# Editing a minibinder against a Bifidobacterium helix-turn-helix protein

The starting design was a 71-residue minibinder that laid two helices against its target, a helix-turn-helix domain-containing protein from Bifidobacterium. Every structure and reported effect here came from computer prediction, not measurement.

Target sequence: MTVRNRNNARNSIDRPVMVKIGGIIKQLRKSLTDVNPPTREGFINAGSDLGLPADWITEKSLANIENGLNMPSLRTLYNLSIALQTDTTDLFVKISRAFLNDDKRKPTNGQTKQ

Starting binder: SRRRIIRREIRATERLLRAVKEYIAALAEDLEEAEREGREDASRLIRAEYNRAKDEYRDLQRELRRLKRML

Folding the sequences together gives this model.
Amino acid sequence: MTVRNRNNARNSIDRPVMVKIGGIIKQLRKSLTDVNPPTREGFINAGSDLGLPADWITEKSLANIENGLNMPSLRTLYNLSIALQTDTTDLFVKISRAFLNDDKRKPTNGQTKQ
Amino acid sequence: SRRRIIRREIRATERLLRAVKEYIAALAEDLEEAEREGREDASRLIRAEYNRAKDEYRDLQRELRRLKRML
Repeated sequence: MTVRNRNNARNSIDRPVMVKIGGIIKQLRKSLTDVNPPTREGFINAGSDLGLPADWITEKSLANIENGLNMPSLRTLYNLSIALQTDTTDLFVKISRAFLNDDKRKPTNGQTKQ
Repeated sequence: SRRRIIRREIRATERLLRAVKEYIAALAEDLEEAEREGREDASRLIRAEYNRAKDEYRDLQRELRRLKRML
């Protein structure tokens, strides 16, 4: 099915940028020490304890965002900032910077973050 | 109660609108920098995200007005 490929002419966000954004979100989620179990599902459930609506995100949607397959809406990013326990504006500014670094040569495959 | 829940959603939406406004401002500054440096791919991507953010801001304003009508 190739219909999505024809509609992607309107999708302006580059896959490397989405991968960087997803990596930022995943790293922040994994840095949390009060999520039990320390899984995407545990993180989503913890969001309800912080006041987020019951359907604020699905596990599939979170996985797609973290893997750079989809760009979150700004409302989803706002809800993520609450569940990530980080300032919304700081998260948004960090996300905006991903678009500035799209010209950098990527390191050799297999490079890991320290 | 229902009114308390609606007021809480209004306040959350107002906070989101403020954060989105700052995001749009940051993108505008980044776009100006990218254009000045001749970074065509970055400029195109930032401009698209800037426009998307403005559209979402407009949608959130609409949602805020809807919530206020429910009071």

The binder's first helix supplied most contacts. Its Leu16 lay against target Arg75, Tyr78 and Phe92, and its Tyr23 against target Leu74, Phe92 and Ser96. From the second helix, Ile46 and Glu49 met target Phe99, while Glu56 met target Leu74.

Each candidate was made by editing the best binder so far, called the parent sequence, and was compared with it.

## 1. Glu33 to Arg

When Glu33 to Arg was introduced into the parent sequence, predicted binding improved. This first-helix glutamate had no stable target contact, and arginine brought a positive charge near the target's likewise positive Arg97. That would normally be unfavorable, so the contacts did not explain the gain. The edit was carried forward.

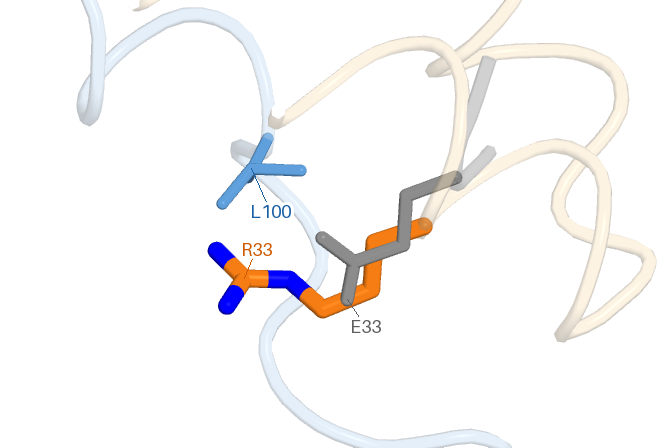
Glu33 to Arg near target Leu100, with the old side chain in gray, the new one in orange and target residues in blue. Only one of the repeated predictions is pictured each time, with dashes for its possible hydrogen bonds; the discussion ignores those that don't recur across predictions.

## 2. Ala26 to Glu

The Ala26 to Glu candidate was predicted to be a severely impaired binder. In the first helix, alanine had only grazed target Val93 and Ser96. Glutamate pressed against Val93, the binder shifted, and contacts with target Tyr78, Thr88 and Leu100 disappeared. The space probably could not accommodate a longer, charged side chain. Ala26 stayed.

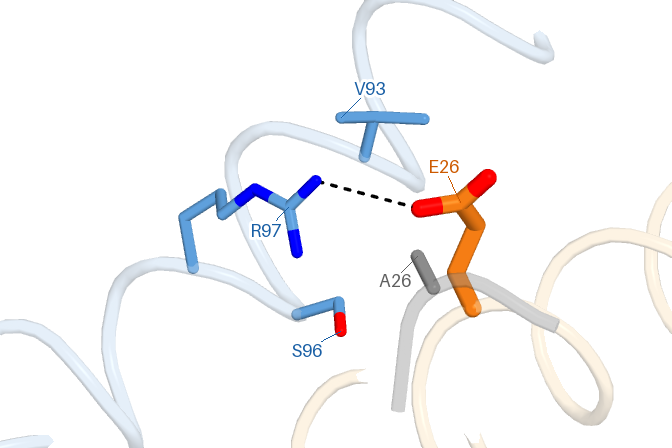
Ala26 to Glu with target Val93, Ser96 and Arg97.

## 3. Glu49 to His

Against the target, Glu49 to His made for a much worse binder in the prediction. Glutamate had rested against target Phe99, whereas the histidine candidate could not be placed reliably. A rigid ring may have fitted less well than a flexible chain, but no dependable structure showed this. The edit was dropped.

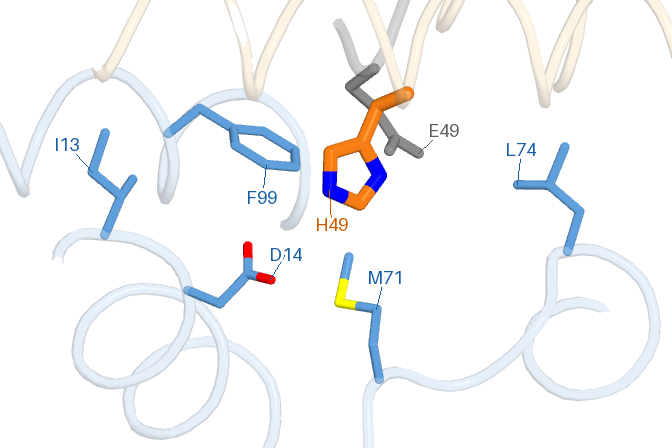
Glu49 to His with target Met71, Leu74 and Phe99.

## 4. Tyr23 to Phe

With Tyr23 changed to Phe, modelled binding deteriorated relative to the parent sequence. Both rings contacted target Leu74, Phe92 and Ser96. The two residues differ only by a hydroxyl, which suggested that this group mattered, although the contacts did not reveal how. Tyrosine was retained.

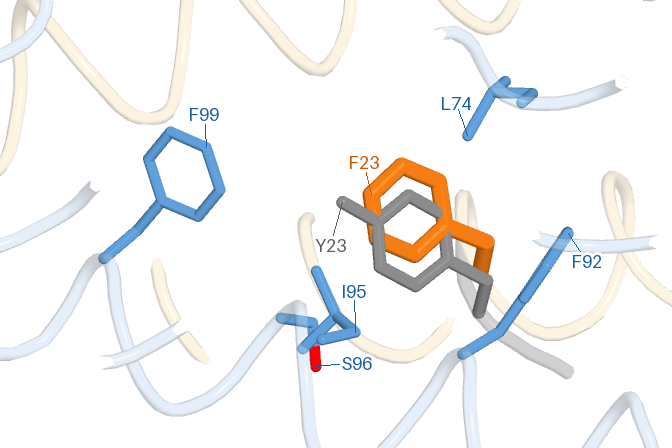
Tyr23 to Phe among target Leu74, Phe92, Ile95, Ser96 and Phe99.

## 5. Leu60 to Phe

Introducing Leu60 to Phe strengthened predicted binding. From the second helix, leucine had just brushed target Arg75, while phenylalanine lay against both Arg75 and Leu74. The larger ring probably buried more nonpolar surface, outweighing the loss of binder Leu16's contact with Arg75. This candidate became the parent sequence.

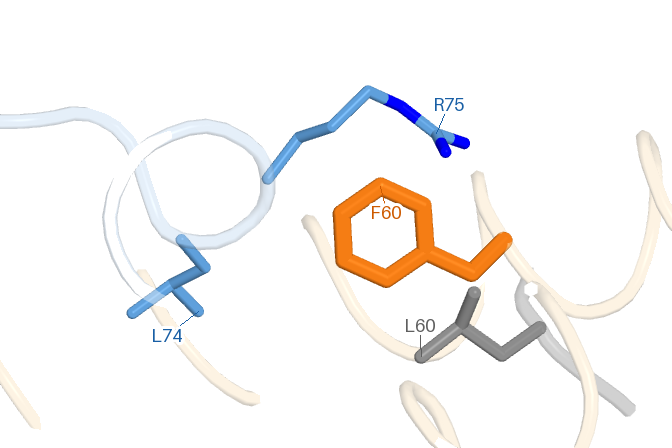
Leu60 to Phe beside target Leu74 and Arg75.

## 6. Glu49 to Ile and Phe60 to Arg

The candidate combining Glu49 to Ile with Phe60 to Arg was computed to be a badly impaired binder. The original residues had covered target Phe99, Leu74 and Arg75, but the new complex had no trustworthy arrangement. Arg60 might have been repelled by target Arg75, though neither edit could be blamed separately. Both were discarded.

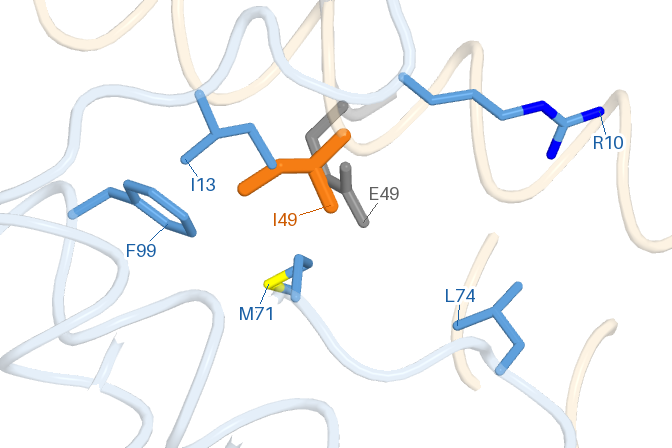
Glu49 to Ile with target Ile13, Met71, Leu74 and Phe99.

## 7. Arg15 to Trp

Arg15 to Trp made for a far weaker predicted binder. The first-helix arginine had leaned against target Tyr78, and with tryptophan the binder's position became uncertain. The bulky ring may not have fitted where a flexible side chain had. Arg15 remained.

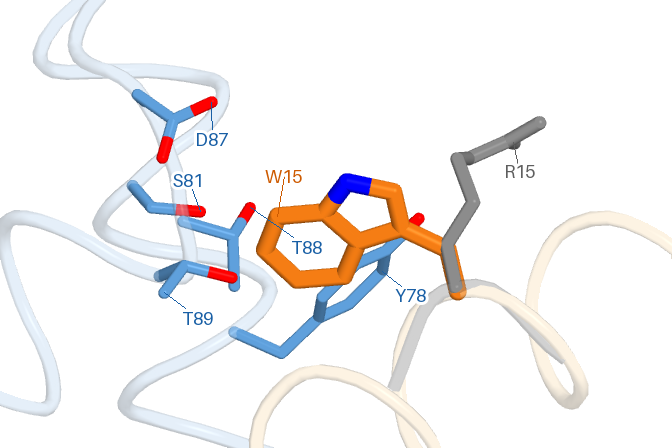
Arg15 to Trp, laid onto the earlier design's pose, with target Tyr78, Thr88 and Thr89.

## 8. Val20 to Ala and Asp30 to Tyr

With Val20 to Ala and Asp30 to Tyr together, both in the first helix, expected binding improved over the parent sequence. Alanine only skimmed target Leu74 and Phe92, which valine had contacted fully. Tyrosine gave up aspartate's salt bridge to target Arg97, kept the Leu100 contact and added Ser96.

Elsewhere, binder Leu16, Ala19 and Tyr23 gained target Arg75, Thr89 and Ile95 respectively, while Arg15, Leu27 and Ile46 each lost a contact. Less bulk at one point and more at another may have seated the helix better, but the credit belonged to the pair. Both edits entered the parent sequence.

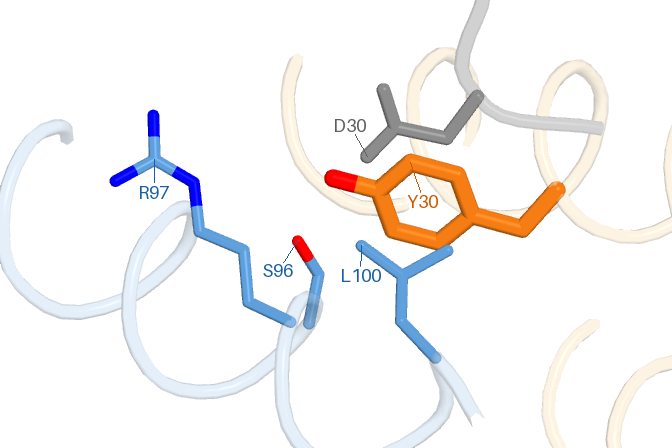
Asp30 to Tyr with target Ser96, Arg97 and Leu100.

## 9. Glu56 to Tyr

When Glu56 to Tyr was introduced, predicted binding declined. Both side chains touched target Ser73 and Leu74, but only glutamate hydrogen-bonded to the Leu74 backbone. Binder Leu45 also lost target Asp14. A carboxylate is a good partner for an exposed backbone amide, so losing the bond was a plausible cause. Glu56 was kept.

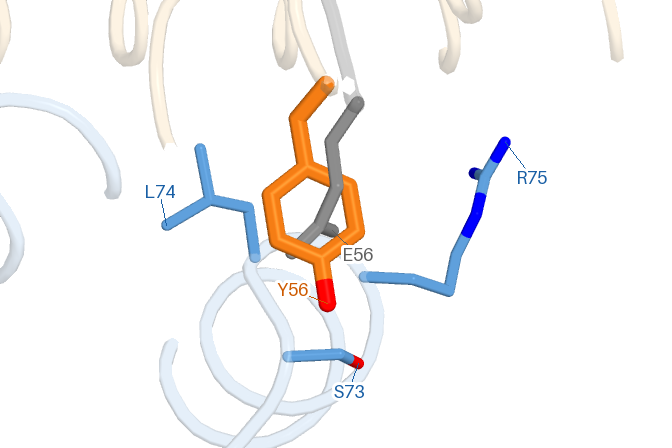
Glu56 to Tyr beside target Ser73, Leu74 and Arg75.

## 10. Arg33 to Tyr

The Arg33 to Tyr candidate was predicted to be a roughly equivalent binder. Arginine had only glanced off target Leu100, and tyrosine found no lasting partner, while binder Leu16 lost target Arg75. Positive charge therefore seemed unnecessary here, and the earlier gain may have come from removing glutamate. The parent sequence kept Arg33.

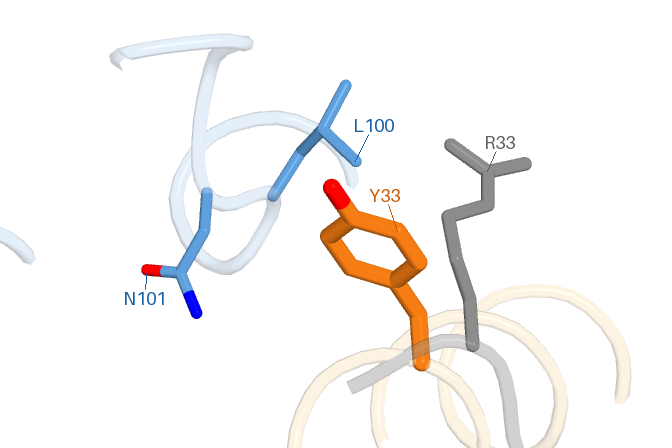
Arg33 to Tyr near target Leu100 and Asn101.

## 11. Tyr23 to Ile

Tyr23 to Ile made for a much poorer binder in the model. Isoleucine kept target Leu74, Phe92 and Ile95 but exchanged Ser96 for Phe99. The binder moved, gaining contacts through Ala20 and Ala26 while losing others through Ala12, Leu16 and Glu22. Hydrophobicity alone apparently could not replace tyrosine's shape and hydroxyl, and the edit was set aside.

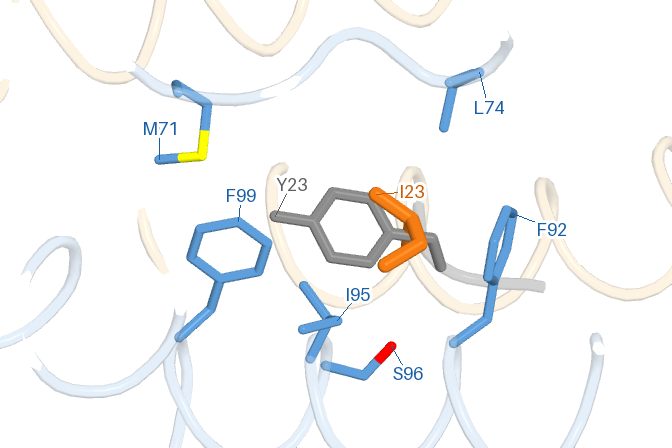
Tyr23 to Ile among target Leu74, Phe92, Ile95, Ser96 and Phe99.

## 12. Glu22 to Val

With Glu22 changed to Val, computed binding fell sharply. The first-helix glutamate had rested on target Thr89, whereas valine merely brushed Val93. Binder Glu49 gained target Met71, but Leu16, Leu45 and Phe60 each lost a contact. Valine probably lacked the reach or polarity this spot favored. The parent sequence was unchanged.

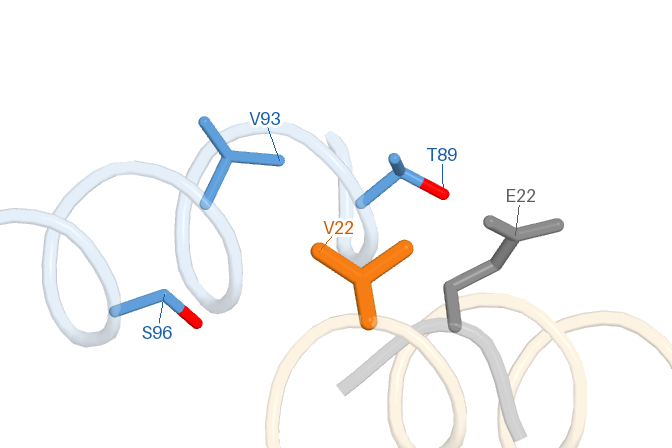
Glu22 to Val with target Thr89, Val93 and Ser96.

## 13. Glu49 to Phe and Glu56 to Tyr

When Glu49 to Phe and Glu56 to Tyr were introduced together, predicted binding dropped steeply. The glutamates had supplied a contact with target Phe99 and the bond to the target Leu74 backbone. Without them, no reliable complex emerged. Tyr56 alone had done less harm, suggesting that Phe49 added to the damage. Neither was kept.

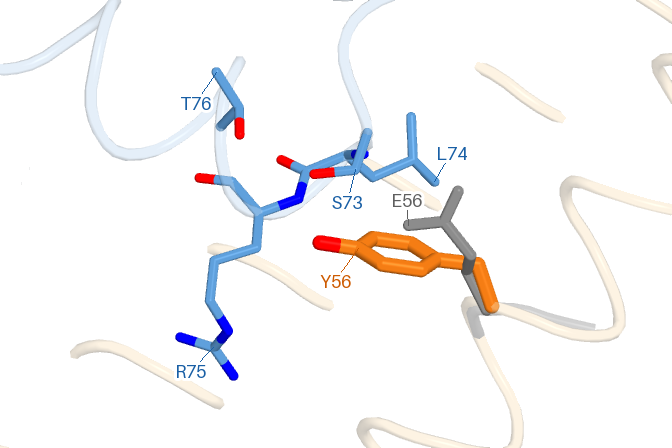
Glu56 to Tyr, laid onto the earlier design's pose, with target Ser73, Leu74 and Arg75.

## 14. Tyr23 to Phe

Made in the current parent sequence, the Tyr23 to Phe candidate was again predicted to be an impaired binder. The ring kept tyrosine's partners and added target Leu77 and Phe99, but the binder shifted, and its Ala12, Leu16 and Ala19 lost contacts. Gains elsewhere did not compensate, so the hydroxyl again appeared useful. Tyr23 stayed.

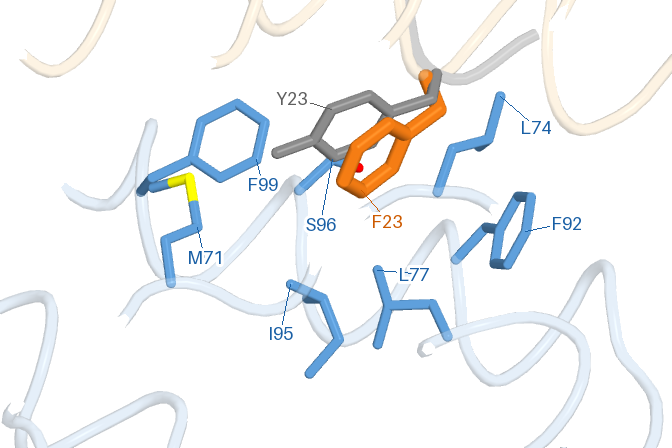
Tyr23 to Phe among target Leu74, Leu77, Phe92, Ile95, Ser96 and Phe99.

## 15. Leu27 to Phe and Leu45 to Phe

Leu27 to Phe with Leu45 to Phe made for a far worse predicted binder. In the first helix, Phe27 kept target Phe99 and added Met71. In the second, Phe45 left target Asp14 for Ala9 and Met18. The binder slid, losing contacts through Ala12, Leu16 and Glu22. Extra bulk may have displaced it, though neither edit was tested alone. Both leucines remained.

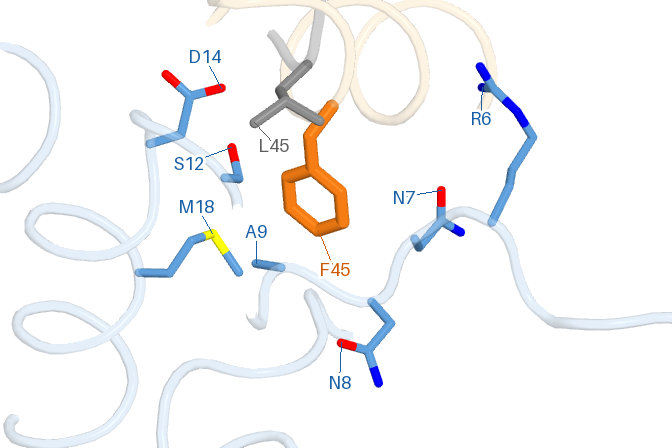
Leu45 to Phe, with the old binder laid onto the new pose, near target Ala9, Asp14 and Met18.

## 16. Leu16 to Met and Tyr23 to Gln

With Leu16 to Met and Tyr23 to Gln, expected binding deteriorated greatly. Leucine had contacted target Arg75 and Tyr78, and tyrosine the largely hydrophobic patch around target Phe92. The candidate had no dependable placement. Losing the ring was a plausible cause, but methionine's share was unknown. Both edits were dropped.

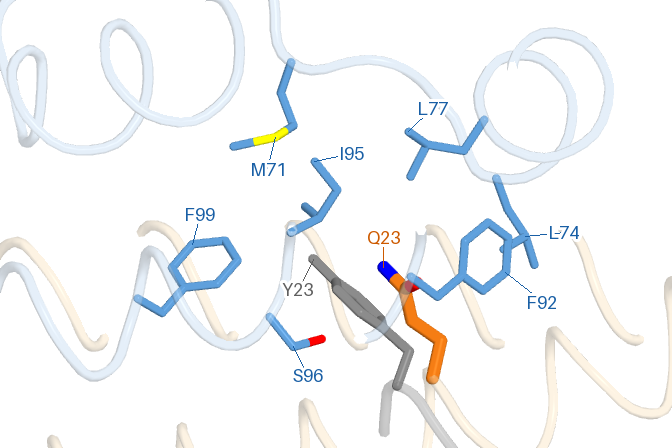
Tyr23 to Gln among target Leu74, Phe92, Ile95 and Ser96.

## 17. Ala20 to Val and Glu56 to Met

When Ala20 to Val and Glu56 to Met were introduced, modelled binding weakened greatly. The binder adopted a different orientation, with valine again against target Leu74 and Phe92. Methionine met target Leu74, Arg75 and Tyr78 but lacked glutamate's backbone hydrogen bond. That loss may have contributed, although the edits were not separated. The parent sequence stood.

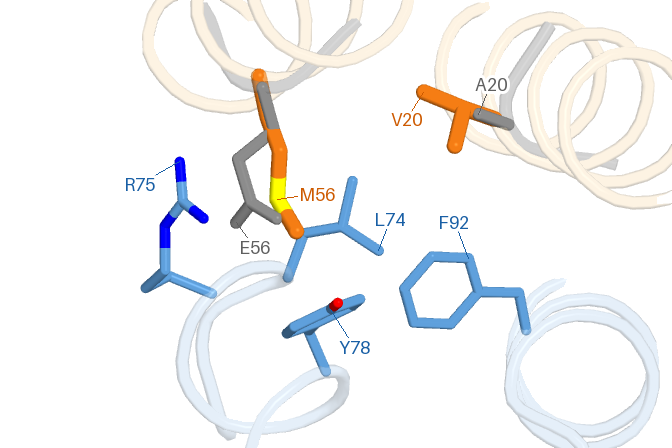
Glu56 to Met and Ala20 to Val, with the old binder laid onto the new pose, near target Leu74, Arg75, Tyr78 and Phe92.

## 18. Glu49 to Phe

The candidate with Glu49 to Phe alone was predicted to be a severely impaired binder. Phenylalanine met target Met71 in place of Phe99, and the binder shifted, losing the contacts of its Leu16 with target Arg75 and its Glu22 with target Thr89. As with histidine, ring shape or the loss of negative charge may have been responsible. Glu49 was retained.

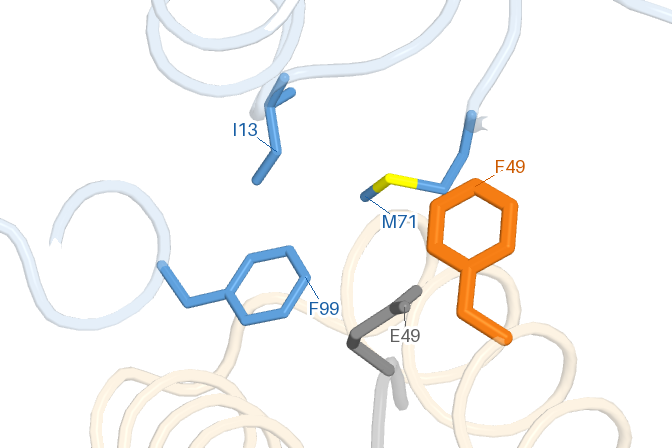
Glu49 to Phe with target Ile13, Met71 and Phe99.

## The final design and what the target favored

The best design was candidate 8, carrying Val20 to Ala, Asp30 to Tyr, Glu33 to Arg and Leu60 to Phe. It was predicted to bind far better than the starting design, with a confidently modelled interface.

Final binder: SRRRIIRREIRATERLLRAAKEYIAALAEYLERAEREGREDASRLIRAEYNRAKDEYRDFQRELRRLKRML

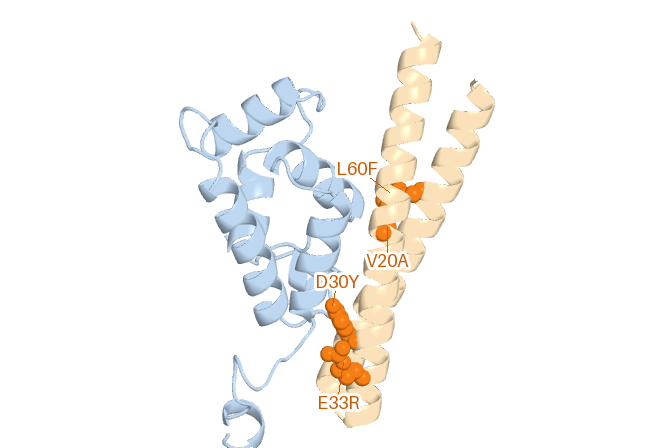
The whole final complex, with the target in pale blue, the binder in pale orange and side chains that differ from the start as orange spheres.

The predictions favored a tyrosine at binder position 23, against target Leu74, Phe92, Ile95 and Ser96, and a phenylalanine at 60, over target Leu74 and Arg75. Binder Leu16, Ala19, Leu27 and Ile46 supplied further nonpolar contacts. Alanine at 20 and tyrosine at 30 were favored as a pair, while position 33 accepted arginine or tyrosine.

They also favored glutamate at three binder positions: 22 against target Thr89, 49 against target Phe99, and 56 bonded to the target Leu74 backbone. Changes to avoid included replacing these glutamates with hydrophobic or aromatic residues, glutamate at 26, tryptophan at 15, and phenylalanines at both 27 and 45. Every candidate that visibly moved the binder was predicted to bind worse, even when it gained new contacts.